# A nanobody against a glycerol dehydratase reactivase subunit

A protein surface that mixes nonpolar and charged groups poses a double problem. A binder must cover the nonpolar side chains closely enough to displace water, while giving any polar group it buries a suitable partner. The site considered here, on a Clostridiaceae protein of the glycerol dehydratase reactivase beta/small subunit family, is such a surface. The binder is a nanobody (VHH). Every structure and every change in binding described here is a model's prediction, with no experimental observation behind it.

Target sequence: MKTKRPVIKVFVTKTSEAFLKEVLAGIEEEGVLYEVESCEYGSAKDLATIAAAESLLETGIGIDKEFACITICKLPKNSALQSYSCLDNAQLRLAGSNAARIIKGLPLKY

Starting nanobody: QVQLAESGGGLVQPGGSLRLSCSASGGDSKPLYNGWYRQAPGKQRELVASIPFVRKGYTNYADSVKGRFTISRDNVEKRVYLEMNNLKPEDTAVYYCNAIFDDDQYWGQGTQVTVSS

Predicted complex (target, then binder):
Amino acid sequence: MKTKRPVIKVFVTKTSEAFLKEVLAGIEEEGVLYEVESCEYGSAKDLATIAAAESLLETGIGIDKEFACITICKLPKNSALQSYSCLDNAQLRLAGSNAARIIKGLPLKY
Amino acid sequence: QVQLAESGGGLVQPGGSLRLSCSASGGDSKPLYNGWYRQAPGKQRELVASIPFVRKGYTNYADSVKGRFTISRDNVEKRVYLEMNNLKPEDTAVYYCNAIFDDDQYWGQGTQVTVSS
């Protein structure tokens, strides 16, 4: 039995933290726990991949200036699912809610 | 094209120590992530230790190896190490080096570690 919490990991660059609120609201709407880590650099896709690798739920969200990305880490290979534009709050909300719905086994929203 | 190569595996007695090394060739960029994974017969490959360089000062360890294993990187030599102390039979596995560079993930071919009396 592991002592780590089963959460979605959300990695965000320092310059992109303004986009967090809407993403986290999406996760919260679906009732899944998360942890946020501020990162020095990285593209949304790379951050999501690294976040998924550190998540007991094998699900990561990465946020940079342009995108919020969801990745599932299934060894020995990773699957990037979707990228969501930071230009659109509805897209940011979907990134959070869809990450949570993957964990719950529910259909993704559009 | 990046290629990863592991070395330092072998047979060791319980309580012993090994130091695994991973070298990268074919690229000049610094990785975003280095990791060591292991796979025992009949089990899935699991994370042992990692350095997500995007997170300042963070290293991550599986609970089963905390306090016994140490991951580190020598940026000059471009090598990643896994120092394994107080080895147990349960640590017997093939150990794989992993790296992520600019949206590309790379794996080594693996090195066998066997802990047996």

Residues are numbered sequentially along each chain, with no antibody numbering scheme. The site centres on a target helix carrying D46, T49, I50, A53 and E54, flanked by a strand and loop spanning E37 to Y41 and by a loop bearing L75 and P76. The nanobody meets it with its three binding loops, CDR1 to CDR3, and with framework residues.

Each variant is built on, and compared with, the working design, meaning the best one so far. All mutations are in the nanobody.

## 1. I100L

The CDR3 mutation I100L comes out behind in the prediction. Isoleucine only grazes the target's D46, T49 and I50, whereas leucine rests against D46 and I50. Elsewhere, nanobody W107 loses its hydrogen bond to the backbone of target P76, and nanobody R55 no longer lies near the like-charged target K9. Moving the side chain's branch point outward may shift the fit, so that closer local contact has a cost further away.

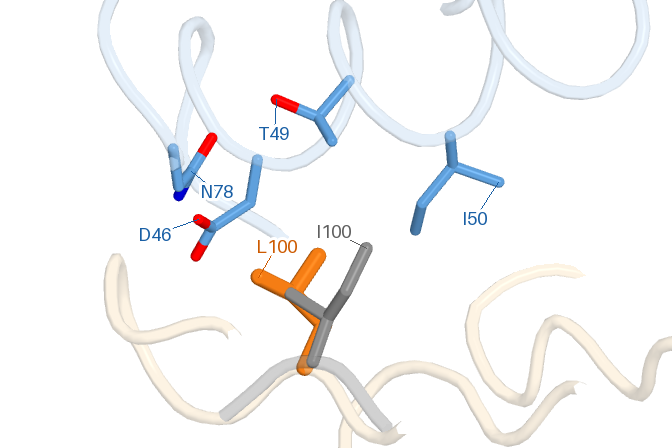
I100L near target D46, T49, I50 and N78, with the old side chain in gray, the new one in orange and target residues in blue. Throughout, dashed lines are the polar contacts of just the one model drawn; some don't hold up in repeat predictions, and the text doesn't count them.

## 2. L32M

With L32M, in CDR1, the variant comes out level with the working design in the prediction. Methionine lies against target Y41 and D46 just as leucine does. Both are nonpolar and of similar size, which probably makes them interchangeable here. L32 stays.

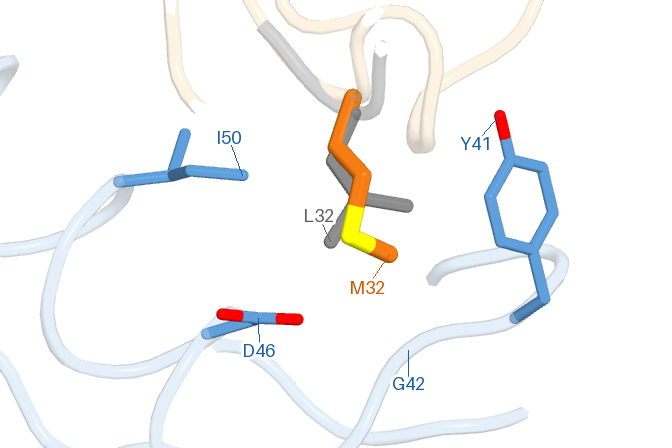
L32M beside target Y41, G42, D46 and I50.

## 3. I100A

Shortening the CDR3 isoleucine, I100A, puts the variant far behind in the prediction. The model no longer places the nanobody with confidence, so no new contacts can be described. Although I100 touches the target helix only lightly, its bulk may fill space or support the loop in a way that a methyl group cannot.

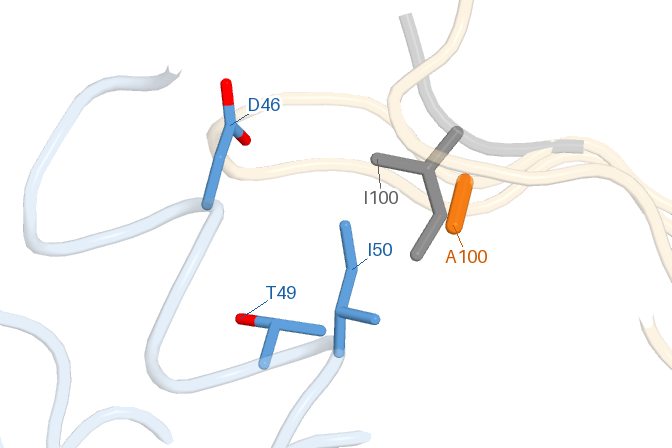
I100A, superimposed on the earlier design's pose, with target D46, T49 and I50.

## 4. L32F and D102S

L32F in CDR1 and D102S in CDR3 together come out far behind in the prediction, and the arrangement of the complex becomes uncertain. Beforehand, L32 sits against target Y41 and D46, and D102 lies near the like-charged D46. Serine should ease that repulsion, while a rigid phenyl ring might crowd the space leucine occupies. Because the mutations arrive together, neither can be assigned the loss.

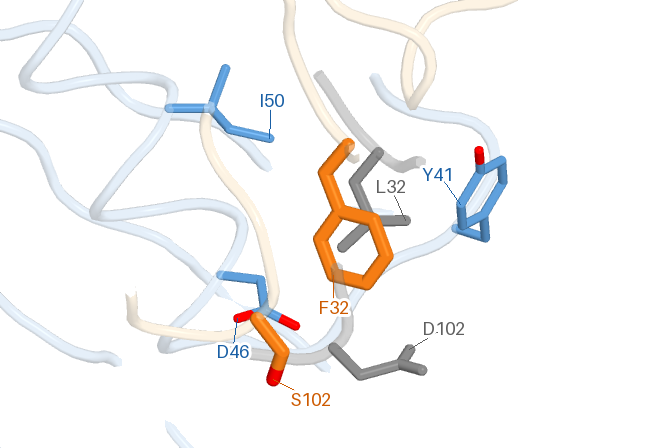
L32F and D102S with target Y41, D46 and I50.

## 5. D103P

The prediction places D103P, in CDR3, far behind, with no dependable binding geometry. The aspartate had hydrogen-bonded to target S43, leaned on K45 and used its backbone to hydrogen-bond to D46, despite sharing that residue's charge. Proline lacks a backbone NH and restricts the chain's conformation, and either property could disturb the loop's approach to the helix.

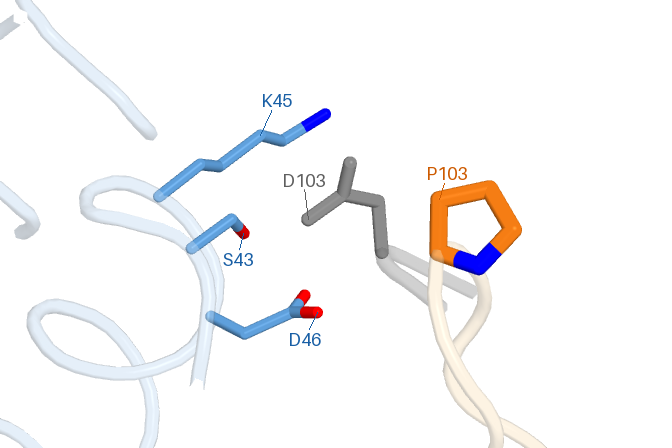
D103P near target S43, K45 and D46.

## 6. D103K

Reversing the charge at the same position, D103K, leaves the variant roughly even in the prediction. Lysine gives up the contacts with target S43 and K45, lies against D46 and keeps the backbone hydrogen bond to it. Removing the like-charge pairing thus brings no net gain. Set beside the proline result, this suggests that the backbone matters more here than the charge. The working design keeps D103.

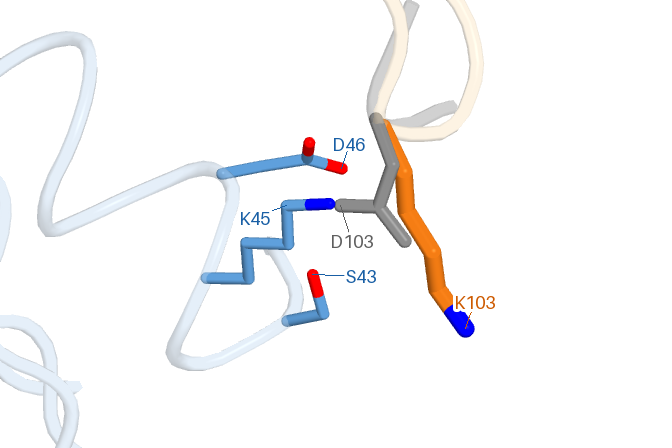
D103K near target S43, K45 and D46.

## 7. Y33W

The CDR1 mutation Y33W comes out ahead in the prediction. Tyrosine contacts target I50 alone, but tryptophan extends across I50 and A53 and hydrogen-bonds to E54. An indole plausibly suits this stretch of helix because it offers both a broad nonpolar face and an NH for the adjacent carboxylate.

The surroundings also adjust. Nanobody K30 and the backbone of F53 reach target Y41, and nanobody D63 meets target T3. Nanobody R55 leaves the vicinity of target K9, while D103 loses its K45 contact and its backbone bond to D46. W33 joins the working design.

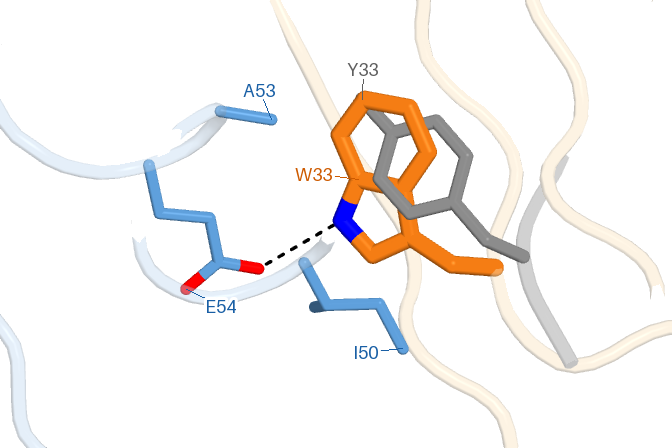
Y33W beside target I50, A53 and E54.

## 8. K56G

K56G, in CDR2, falls far behind in the prediction, and the model cannot settle on a placement. Contacts do not explain this, since K56 has no consistent target partner in the current working design. One possibility is that glycine loosens a loop whose neighbouring residues, V54 and R55, engage the target.

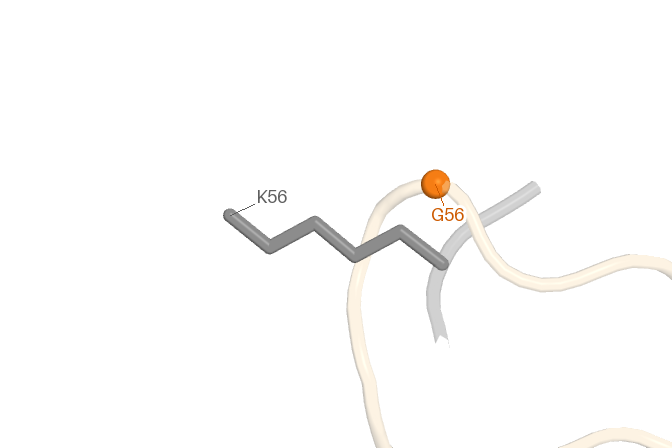
K56G, superimposed on the earlier design's pose, with no target residue close enough to draw.

## 9. L32R

Placing arginine in CDR1, L32R, leaves the variant far behind in the prediction. The leucine contacts with target Y41 and D46 give way to a complex too uncertain to interpret. A positive charge might seem a natural partner for D46, but the tolerance of methionine suggests that this position prefers a medium-sized nonpolar group. Arginine is longer and costly to strip of water.

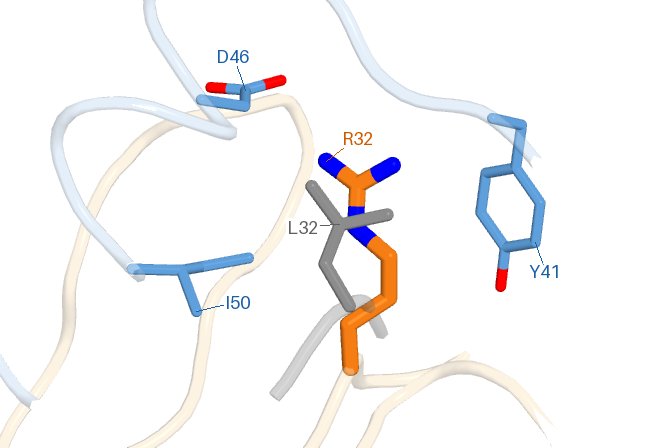
L32R, superimposed on the earlier design's pose, with target Y41, D46 and I50.

## 10. I100V

The conservative CDR3 mutation I100V comes out far behind in the prediction. In the working design, I100 now nestles against target T49 and I50, whereas with valine no reliable complex emerges. Valine keeps isoleucine's branching but is a carbon shorter, and leucine keeps its size but branches differently. Together with alanine, they suggest that both reach and shape matter here.

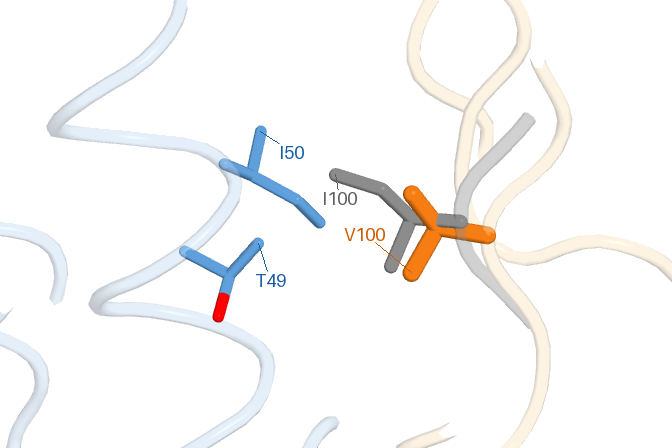
I100V next to target T49 and I50.

## 11. P31F

In the prediction, the CDR1 mutation P31F comes out behind. Proline brushes target Y41, but the larger phenylalanine finds no lasting partner. Nanobody K30 loses Y41 and D63 loses target T3, although D103 recovers its interactions with target S43, K45 and D46. Proline may help by holding CDR1 in shape, a role the aromatic ring would not fill.

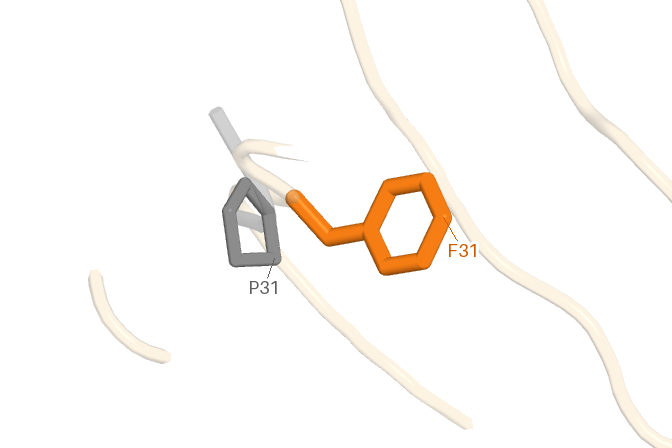
P31F, with no target residue close enough to draw.

## 12. P52N

P52N, in CDR2, moves the variant ahead in the prediction. Proline makes only glancing contact with target E54, while asparagine hydrogen-bonds to it. An amide donor suits a carboxylate, which probably accounts for part of the gain.

Nanobody K56 also settles against target E40 and forms a salt bridge, though this brings it near the like-charged target K14. The nanobody's K30 and F53 interactions with Y41 disappear, as does the D63 contact with T3. N52 is carried forward alongside W33.

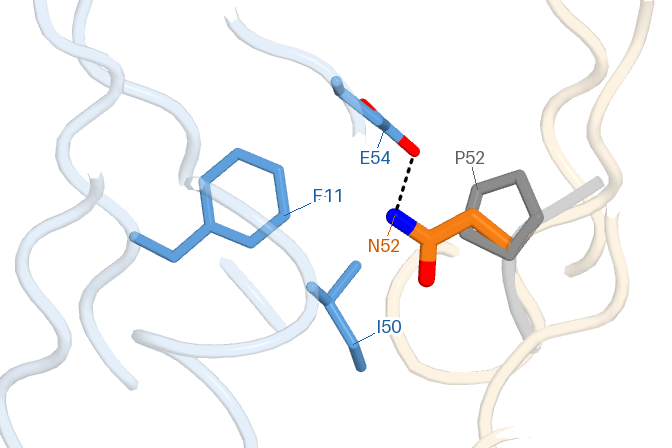
P52N with target F11, I50 and E54.

## 13. V54A and I100Q

Combining V54A in CDR2 with I100Q in CDR3 sends the variant far behind in the prediction, without a trustworthy model of the complex. V54 had nested among target C39, Y41, L47 and I50, its backbone hydrogen-bonded to that of E40, while I100 had covered T49 and I50. Alanine would leave nonpolar space unfilled, and glutamine would bring a polar amide against I50. Either could be costly, and this variant cannot separate them.

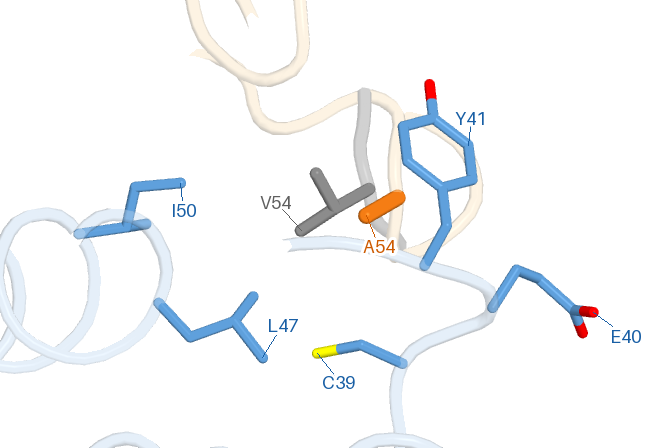
V54A among target C39, E40, Y41, L47 and I50.

## 14. F53I

The CDR2 mutation F53I lands far behind in the prediction, and the nanobody's position becomes ill-defined. Phenylalanine only skims target Y41, so direct contact hardly explains the size of the loss. The ring may instead support the nanobody's own loops, or isoleucine's branching near the backbone may disturb the neighbouring V54.

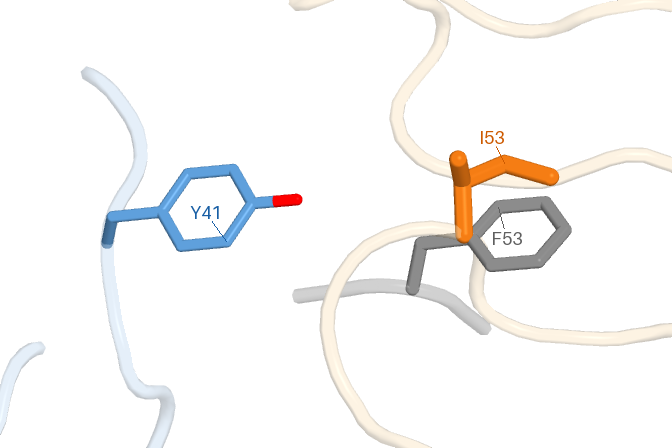
F53I, superimposed on the earlier design's pose, with target Y41.

## 15. D103G and Q105M

The CDR3 pair D103G and Q105M comes out ahead in the prediction. D103 had touched target K45 and hydrogen-bonded with D46 while placing a negative charge beside it. Glycine removes that charge and makes backbone hydrogen bonds to D46 and T49, perhaps because it lets the loop approach more closely.

At nanobody position 105, glutamine's hydrogen bond to target N78 is exchanged for methionine's contacts with A53, C73 and L75. A flexible nonpolar chain is a reasonable match for that hydrophobic patch. Either mutation or both could supply the gain, and both enter the working design.

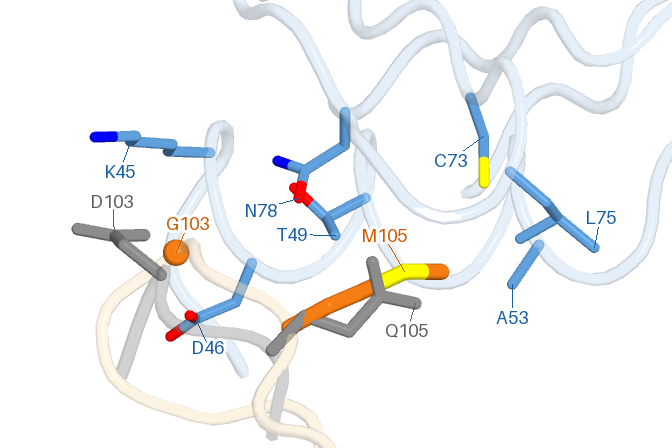
D103G and Q105M with target K45, D46, T49, A53, C73, L75 and N78.

## 16. S50N and I100T

S50N in CDR2 with I100T in CDR3 comes out far behind in the prediction, and no convincing placement is found. Beforehand, S50 lies at the fringe of target E54, and I100 rests on T49 and I50. Threonine is shorter and more polar than isoleucine, so the loss is consistent with the other results at position 100. The larger asparagine could also contribute, as it is not tested alone.

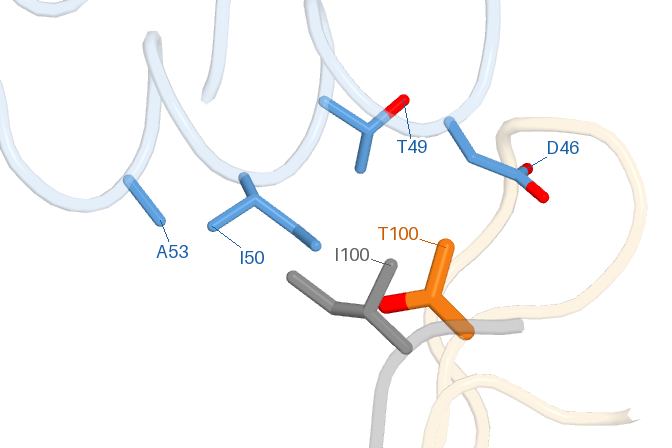
I100T near target D46, T49, I50 and A53.

## The resulting design

The best design overall is variant 15, which carries Y33W, P52N, D103G and Q105M. It comes out far ahead of the starting nanobody in the prediction, and its interface is modelled with confidence.

Final nanobody: QVQLAESGGGLVQPGGSLRLSCSASGGDSKPLWNGWYRQAPGKQRELVASINFVRKGYTNYADSVKGRFTISRDNVEKRVYLEMNNLKPEDTAVYYCNAIFDGDMYWGQGTQVTVSS

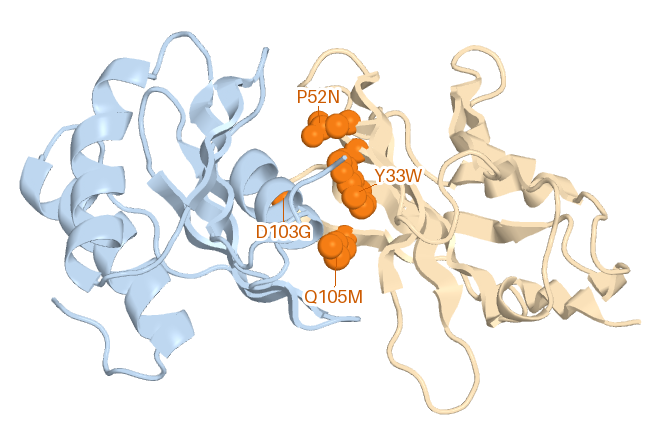
The whole final complex, with the target in pale blue, the nanobody in pale orange and the side chains that differ from the start as orange spheres.

## What this target asks of a binder

The predictions favor closely fitted nonpolar side chains around target I50. On the nanobody, W33 spans I50 and A53, V54 sits between the helix and the C39 to Y41 segment, and I100 covers T49 and I50. Position 100 appears especially exacting, since no replacement matches isoleucine, while position 32 accepts leucine or methionine against target Y41 and D46. The patch around target L75 is covered by nanobody M105 and the framework residues Y37, R45 and W107.

The target's acidic groups are served in different ways in the favored model. E54 accepts hydrogen bonds from nanobody W33 and N52, E37 and E40 form salt bridges with nanobody R55 and K56, and D46 is met by the CDR3 backbone at D102 and G103.

The predictions argue against shortening or rebranching I100, placing arginine at 32 or placing proline at 103. They also counsel care with nanobody P31, F53 and K56, whose replacements fare worse even when the original residue makes little direct contact with the target.